Student: The target is an ATP-dependent DNA ligase family profile domain-containing protein from Streptomyces.

Target sequence: MSALWPLPLPVTVMRPAAVPAVPAGGGYQHSIKVDGFRAIAAASAEKLVLHSRSGRDLSAEIPEAAALLRDVLPAGTVLDGEVCAVQDGARMDFAGLLRTAAWRRAHGMAVVYVVLDALALGGQDVRPLPLRQRWTLLGEALQGTPLRPVMATEDREVALQWAADLAPAGVEGIVSRRWDSPYNPRLARAWVKWRRTDTVDAAVLAVLGPPRRPHAVRVLLEGVAVTTSPRLTSVQAAQVARAAAGHLGAVRTRADGTAEHSVTAGLVAEVRATSGRHRTVTFVRLRPPD

Starting binder: NDEFSEENFRNIYKLYKLYKKLFLNLLYLMTKNLNPDSTKEEIQKVIRKVEKYLKEFEKILKKVKGKKKEITRKTLKYAEKEFNHIRQ

Folding the sequences together gives this model.
Amino acid sequence: MSALWPLPLPVTVMRPAAVPAVPAGGGYQHSIKVDGFRAIAAASAEKLVLHSRSGRDLSAEIPEAAALLRDVLPAGTVLDGEVCAVQDGARMDFAGLLRTAAWRRAHGMAVVYVVLDALALGGQDVRPLPLRQRWTLLGEALQGTPLRPVMATEDREVALQWAADLAPAGVEGIVSRRWDSPYNPRLARAWVKWRRTDTVDAAVLAVLGPPRRPHAVRVLLEGVAVTTSPRLTSVQAAQVARAAAGHLGAVRTRADGTAEHSVTAGLVAEVRATSGRHRTVTFVRLRPPD
Amino acid sequence: NDEFSEENFRNIYKLYKLYKKLFLNLLYLMTKNLNPDSTKEEIQKVIRKVEKYLKEFEKILKKVKGKKKEITRKTLKYAEKEFNHIRQ
């Protein structure tokens, strides 16, 4: 067939099941969920294969990672990992992975491979072993290499702190994996993921559109006035209209013809900022007065 | 003095800002170590920056009160272990 691999390629990857909360109790490893491309790296004596979750070859799209891994992985190694783009000390940037290597280099963007798991080491298939054993063997195999396993802990509260504190750096949430699980994609709940939902409270500065049916609000978010998007739903508009009634101040007409009424009451909105290149601030609801 | 004081919240906020810098600079250091075009001088500059952030982090953490202190200490130990690995 092709070069002798310790595993048939492409490898079917573990897919975490979505859950509403990071699991409580013991028996889990909790790791940060980074925003990147899932990538299997397989090294033979002659070549390196880097394939996506679906089995597509990633070497042309992310040649930086393929070159690095070819240089550092011994033959008989198969790793499960995440390719991440890092903008010049600012944040992880998924959109950078969708650009060319030339573009990334020109914009000071680096690529790293973060190791999630070991599937084969020294020519031996380790997928049947429990995660705890695979993790120990992985740590030993990465000694002396520049590769690092993903940030992980057994302490649920530490993991939750990581998700909260590293959100501005691009951490999306937490993946929790059962320590006693083999690497077997048919085990539906051996790996679970929790995505952090970031909402924040922001003072309402103005309502936009007809005061009885506003289209949007302007809020003060981290010292900056921003307009929410998309257009408020009927339920949201009704909530805002009721709360703002009798508390509207000066009106002005925006360049696009939309009326903007300042808000004289201390209204507070719960808003969600989306991650990515074009951040959107979405209105969720008004907070009750308190 | 106590965990609900304004001073304690201010120190926690300083750690929050510093933690982002530390995390991103450790990832950046890993990329510099891996990049064949990186000079020894460039790598050393990032190492010194991470050393400064770790030292500042520990200094502020000593002032923090309450349960947040212990949780954050575990994170500092993790970051120190990662830094020691990367710079070798």
């Amino acid at each position: 067939m092709s070069a002798l691999w310790p595993l048939p390629l492409p490898v079917t990857v573990m897919r975490p099941a979505a859950v509403p909360a990071v699991p409580a109790g013991g028996g889990y490893q909790h790791s940060i969920k980074v925003d990147g491309f899932r990538a299997i790296a397989a090294a033979s004596a002659e070549k390196l294969v880097l394939h996506s979750r679906s089995g597509r070859d990633l070497s042309a799209e992310i040649p930086e990672a393929a070159a690095l891994l070819r240089d550092v992985l011994p033959a008989g190694t198969v790793l499960d990992g995440e390719v991440c783009a890092v903008q010049d000390g600012a944040r992880m940037d998924f959109a950078g992975l969708l650009r060319t290597a030339a573009w990334r280099r020109a914009h000071g963007m680096a690529v790293v491979y973060v190791v999630l798991d070991a599937l084969a080491l020294g020519g031996q298939d380790v997928r049947p072993l429990p995660l705890r054993q695979r993790w120990t063997l992985l740590g030993e195999a990465l000694q002396g290499t520049p590769l690092r396993p993903v940030m992980a802990t057994e302490d649920r509260e530490v993991a939750l702190q990581w998700a909260a504190d590293l959100a501005p750096a691009g951490v999306e949430g937490i993946v929790s994996r059962r320590w006693d699980s083999p690497y077997n994609p048919r085990l539906a709940r051996a790996w679970v993921k929790w995505r952090r939902t970031d909402t924040v409270d922001a003072a309402v500065l103005a309502v936009l559109g007809p005061p009885r049916r506003p289209h949007a609000v302007r809020v003060l978010l981290e010292g900056v006035a921003v307009t929410t998007s998309p257009r408020l739903t009927s339920v949201q508009a009704a909530q805002v209209a009721r709360a703002a009634a009798g508390h509207l101040g000066a009106v002005r007409t925006r360049a696009d013809g939309t009326a903007e009424h300042s808000v004289t009451a201390g209204l507070v909105a719960e808003v969600r900022a989306t991650s990515g290149r074009h951040r959107t601030v979405t209105f969720v609801r008004l907070r009750p007065p308190d | 003095n106590d965990e609900f004081s304004e001073e304690n919240f201010r120190n926690i906020y300083k750690l929050y800002k510093l933690y982002k810098k530390l995390f991103l600079n450790l990832l950046y250091l890993m990329t510099k170590n891996l990049n064949p075009d990186s000079t020894k001088e460039e790598i050393q500059k990032v190492i010194r920056k991470v050393e400064k952030y770790l030292k500042e982090f520990e200094k502020i953490l000593k002032k923090v009160k309450g349960k947040k202190k212990e949780i954050t200490r575990k994170t500092l130990k993790y970051a120190e272990k990662e830094f020691n690995h990367i710079r070798q």

Tutor: All structures and binding effects here are predicted, not measured.

Student: What does Phe23Ala + Ile71Pro do to the binder?

Tutor: These residues sit in helices 1 and 3, with unknown contacts because the starting design cannot be reliably placed on the target. The variant underperforms the start in silico. Its placement is also uncertain, though proline may disrupt helix 3.

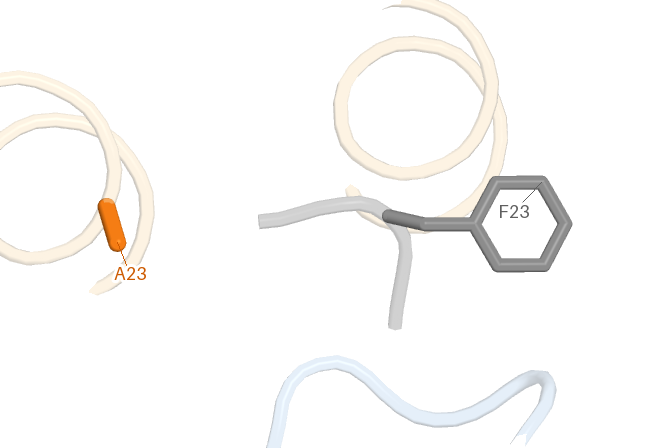
Phe23Ala, with the old binder overlaid on the new pose and no target residue near enough to draw; close-ups show old side chains gray, new ones orange and target residues blue. Only one of the repeated predictions is pictured each time, with dashes for its possible hydrogen bonds; the discussion ignores those that don't recur across predictions.

Student: What about Phe23Met + Leu24His?

Tutor: Neither helix 1 residue has known partners in the start. The pair performs about as well as the start in silico, again without a dependable pose to interpret.

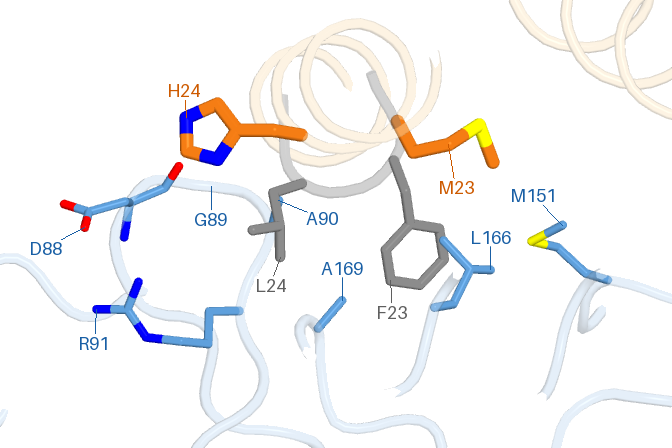
Phe23Met + Leu24His, with target residues including Arg91, Met151 and Leu166.

Student: And Phe23Leu + Thr75Phe?

Tutor: This alters helices 1 and 3, where the original contacts are likewise unknown. In silico it underperforms the start, and its position is too uncertain to say why.

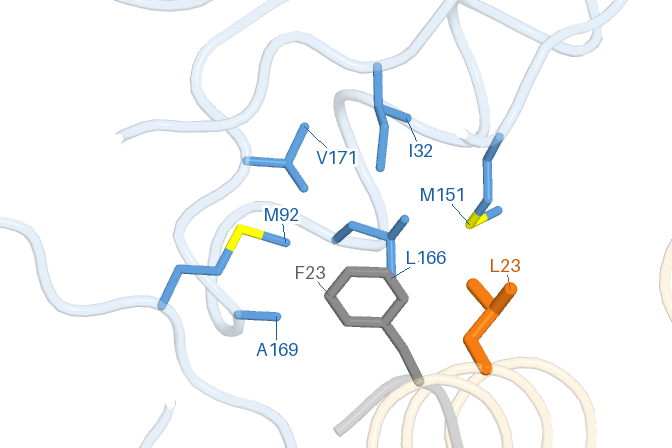
Phe23Leu, with target residues including Ile32, Met92 and Met151.

Student: How does Leu34Lys + Tyr78Pro fare?

Tutor: Leu34 is in helix 1 and Tyr78 in helix 3, neither with assignable contacts. The variant underperforms in silico, so the start remains the best design so far. No trustworthy pose emerges, but proline, lacking a backbone NH, could destabilize its helix.

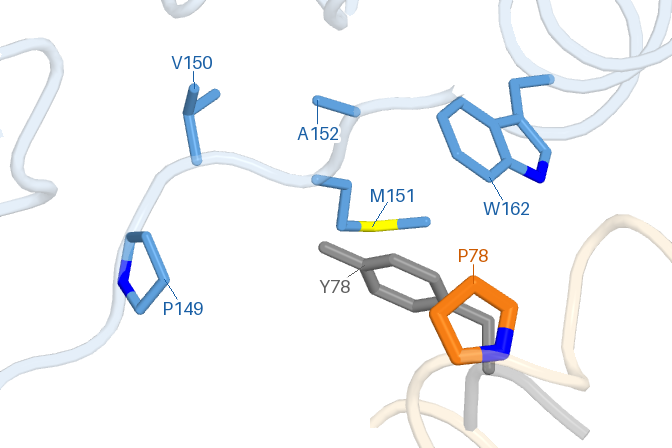
Tyr78Pro, with target residues including Met151, Ala152 and Trp162.

Student: What happens with Lys20Leu + Tyr28Ile?

Tutor: Both lie in helix 1, with no defined partners beforehand. The pair outperforms the start in silico and is carried forward. The binder now has a credible pose, with Leu20 against target Pro168 and Ile28 against target Gly89. Aliphatic side chains may help seat the helix, but neither change can be credited alone.

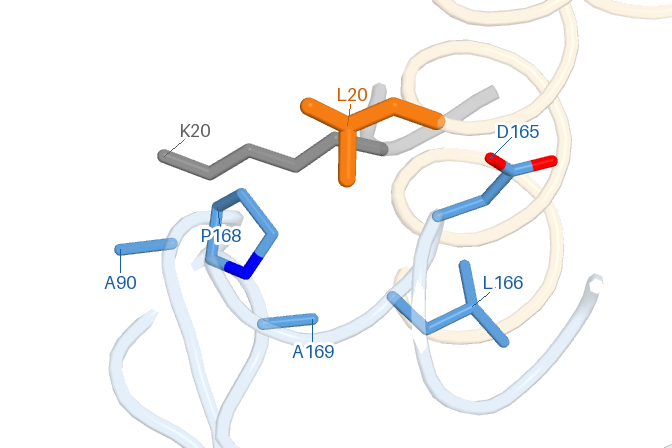
Lys20Leu, with target residues including Leu166, Pro168 and Ala169.

Student: And Thr31Asn by itself?

Tutor: Thr31, in helix 1, rests on target Ala110. The change outperforms the best design so far in silico and is kept. Asn31 retains that contact and adds a hydrogen bond to the backbone of target Val111, probably because its amide reaches farther than threonine's hydroxyl. Packing shifts elsewhere too: Phe23 gains target Val171, for example, while Ile28 loses target Gly89.

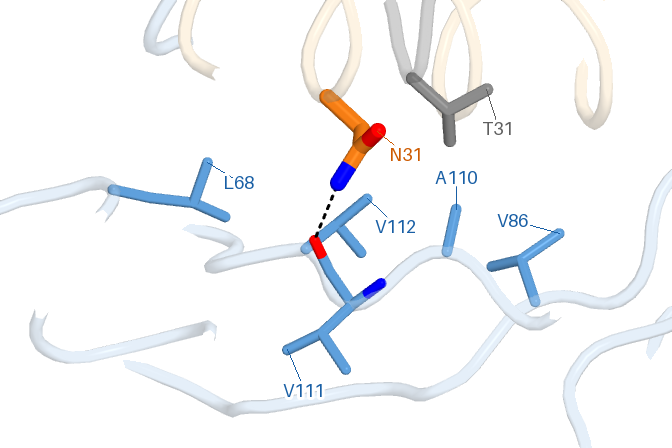
Thr31Asn, with target residues including Ala110, Val111 and Val112.

Student: What comes of Phe23Tyr + Leu27Val?

Tutor: Phe23 occupies a hydrophobic patch formed by target Ile32, Met92, Met151, Leu166, Ala169 and Val171. One helical turn along, Leu27 touches target Val86, Met92 and Val112. The variant underperforms by a wide margin in silico and can no longer be placed reliably. Tyrosine's hydroxyl may be costly to bury, and valine may be too short to replace leucine.

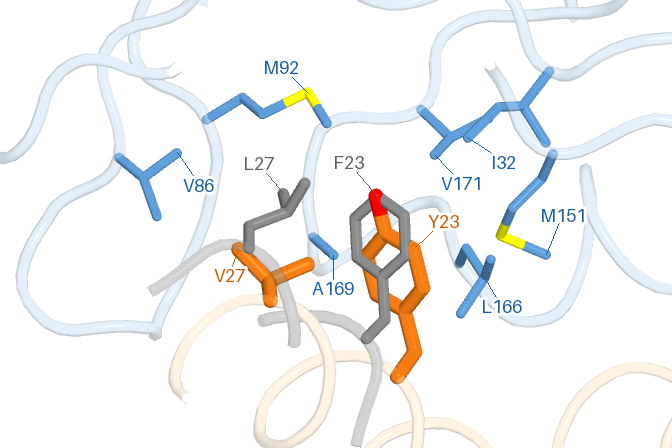
Phe23Tyr + Leu27Val, with target residues including Val86, Met92 and Met151.

Student: How about Tyr16Lys + Ala79Phe?

Tutor: Tyr16, in helix 1, lies against target Asp165 and Pro168, while Ala79, in helix 3, makes no consistent contact. This pair greatly outperforms the best design so far in silico and takes its place. Phe79 reaches target Met151, plausibly extending the hydrophobic interface. Lys16 touches target Asp165, where its positive charge may suit, although no salt bridge appears. Either change could drive the gain.

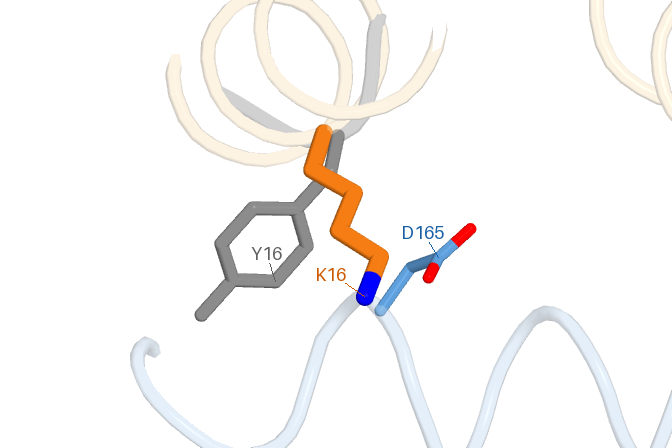
Tyr16Lys beside target Asp165, with the old binder overlaid on the new pose.

Student: What does Phe23Ile + His85Phe do?

Tutor: Phe23 covers its hydrophobic patch. His85, in helix 3, touches target Gln143 and hydrogen-bonds to target Arg148 and the backbone of target Thr145. In silico, the variant underperforms badly. Ile23 reaches only target Met151 and Leu166, while Phe85 stays in contact but forms neither hydrogen bond. Both an underfilled patch and lost polar bonds may contribute.

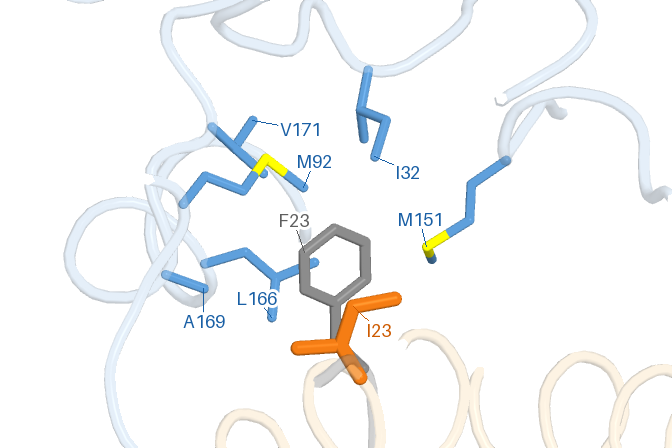
Phe23Ile, with target residues including Met92, Met151 and Leu166.

Student: And Phe9Leu + Lys74Asn?

Tutor: Phe9, early in helix 1, meets target Ala203 and Val268. Lys74, in helix 3, forms a salt bridge with target Asp155 and touches target Val158. The result is roughly a tie in silico, and the pair is not kept. Neither new residue holds a steady contact, suggesting that the old interactions contribute little.

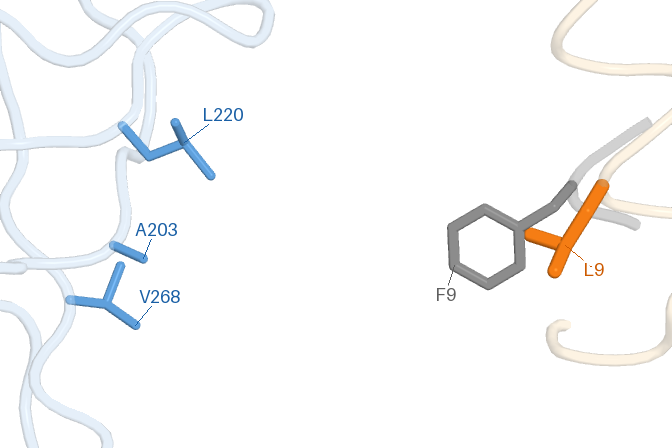
Phe9Leu, with target Ala203, Leu220 and Val268.

Student: What about Phe4Ile + Asn33Glu?

Tutor: Phe4, in a loop, touches target Val268, and Asn33, in helix 1, touches target Pro146. The variant about matches the best design so far in silico and is set aside. Ile4 loses its contact, while Glu33 still meets the proline, so both positions seem tolerant.

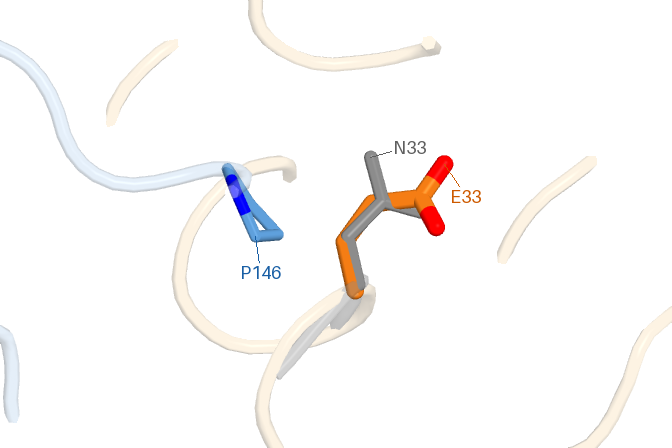
Asn33Glu beside target Pro146.

Student: How does Leu34Ile + Tyr78Phe compare?

Tutor: Leu34 nestles among target Leu68, Val72, Pro146 and Leu147. Tyr78 lies against target Met151 and Trp162 and hydrogen-bonds to the backbone of target Ala152. The pair underperforms in silico. Ile34 misses target Val72 and Leu147, and Phe78 keeps the ring contacts without the hydrogen bond. Altered branching, the missing hydroxyl or both could be responsible.

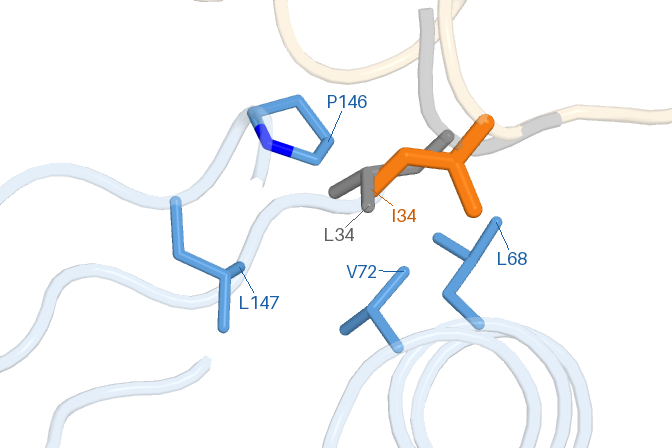
Leu34Ile, with target Leu68, Val72, Pro146 and Leu147.

Student: And Leu24Phe + Leu34Phe?

Tutor: Leu24 contacts target Ala90, Arg91 and Ala169, and Leu34 sits in the cluster just described. This variant underperforms the best design so far in silico. Phe24 adds target Val86 and Gly89, but Phe34 loses target Leu147, and the binder's Phe23 and Leu27 both lose contacts. The bulkier rings may keep their neighbours from settling against the target.

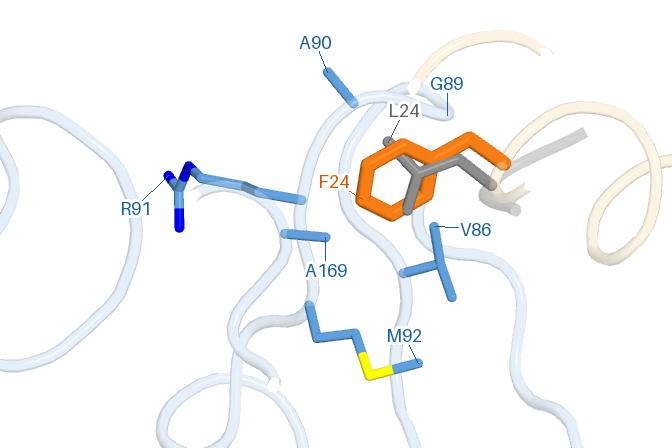
Leu24Phe, with target residues including Val86, Gly89 and Arg91.

Student: What happens with Phe23His + Leu34Arg?

Tutor: Both original residues occupy nonpolar sites, around target Met92 and Leu68 respectively. The pair underperforms heavily in silico. His23 retains only target Leu166. Arg34 hydrogen-bonds to the backbone of target Val111 but gives up target Val72 and Leu147. That bond probably cannot repay the cost of putting polar groups on hydrophobic surfaces.

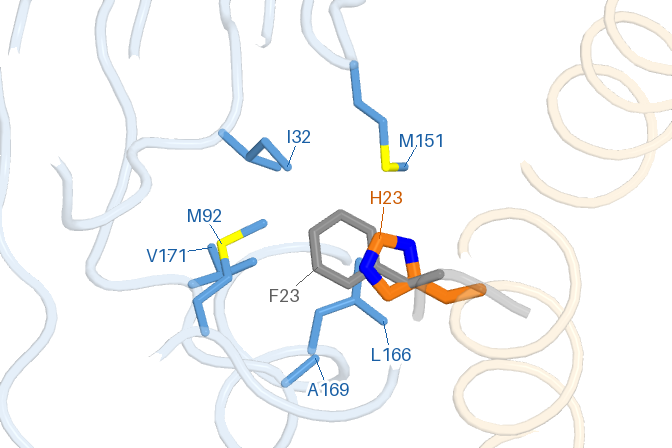
Phe23His, with target residues including Ile32, Met92 and Leu166.

Student: What does Tyr19Thr + Leu20Lys do?

Tutor: In helix 1, Tyr19 hydrogen-bonds to target Gln161 and touches target Asp165, while Leu20 meets target Leu166, Pro168 and Ala169. In silico the pair outperforms the best design so far, and it is carried forward. Thr19 fits against target Asp165 and Leu166. Lys20, the starting residue restored, keeps target Pro168 and Ala169 and hydrogen-bonds to the backbone of target Ala90. Its long chain and polar tip may suit this setting, but the opposite change was also part of a gain, so lysine's own contribution is unclear.

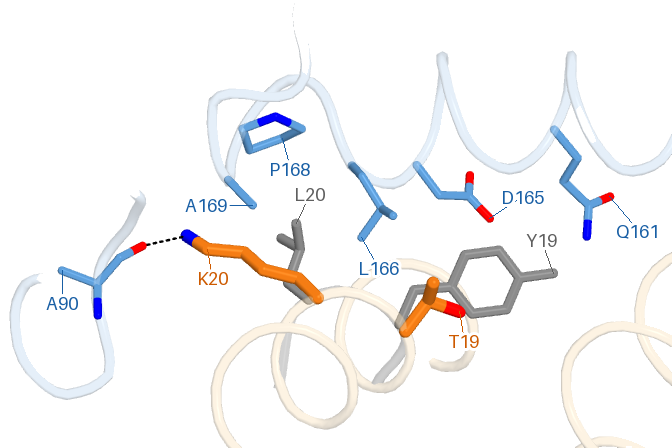
Tyr19Thr + Leu20Lys, with target residues including Ala90, Asp165 and Pro168.

Student: And Tyr13Asp + Asn33Lys?

Tutor: Tyr13, in helix 1, lies on target Glu222 and Gly223, hydrogen-bonding to the former's backbone, and Asn33 touches target Pro146. Performance is essentially unchanged in silico, and the pair is not adopted. Asp13 has no lasting contact, while Lys33 stays on the proline, so the tyrosine's interactions appear dispensable.

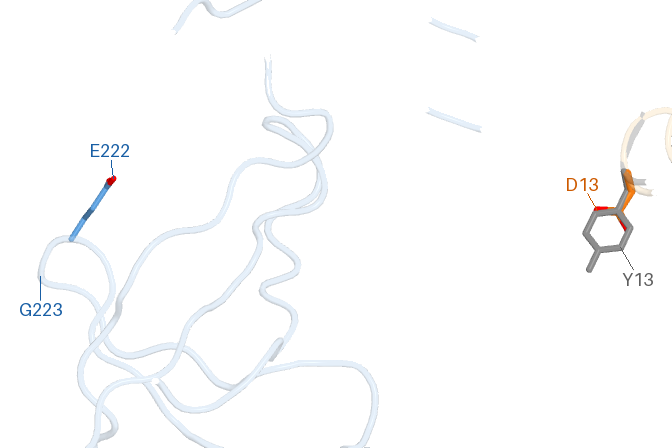
Tyr13Asp, with target Glu222 and Gly223.

Student: Which design is best overall?

Tutor: The one carrying Tyr16Lys + Tyr19Thr + Tyr28Ile + Thr31Asn + Ala79Phe. It far outperforms the start in silico and has a confidently predicted interface.

Its sequence: NDEFSEENFRNIYKLKKLTKKLFLNLLILMNKNLNPDSTKEEIQKVIRKVEKYLKEFEKILKKVKGKKKEITRKTLKYFEKEFNHIRQ

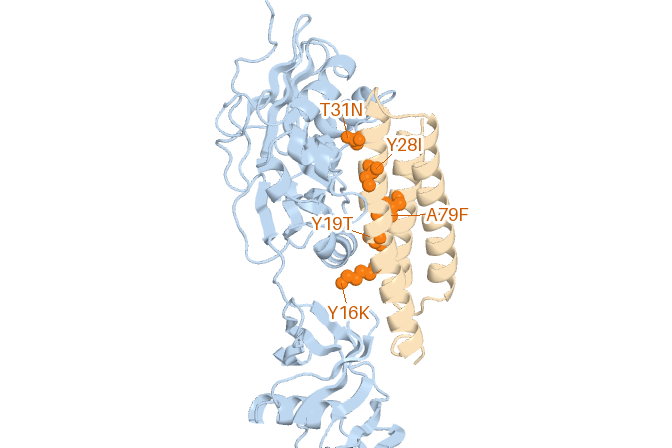
The whole final complex, with the target pale blue, the binder pale orange and side chains that differ from the start as orange spheres.

Student: So what does this target want from a binder?

Tutor: The predictions favor a closely fitted hydrophobic face on helix 1: phenylalanine at 23 for the patch around target Met92, and leucines at 24, 27 and 34. These preferences are inferred from paired changes. The one isolated gain is asparagine at 31, whose amide can bond to the backbone of target Val111.

On helix 3, they favor aromatic rings at 78 and 79 against target Met151. Tyr78's backbone hydrogen bond with the target seems optional, since the best design lacks it. Lys16, Thr19, Lys20 and Ile28 accompany gains, though their separate effects are unresolved. Binder positions 4, 9, 13, 33 and 74 appear forgiving.

For predicted binding, avoid smaller or more polar residues at 23, and beta-branched, aromatic or charged ones at 34. Be wary also of shortening 27, adding bulk at 24 or putting proline in helix 3.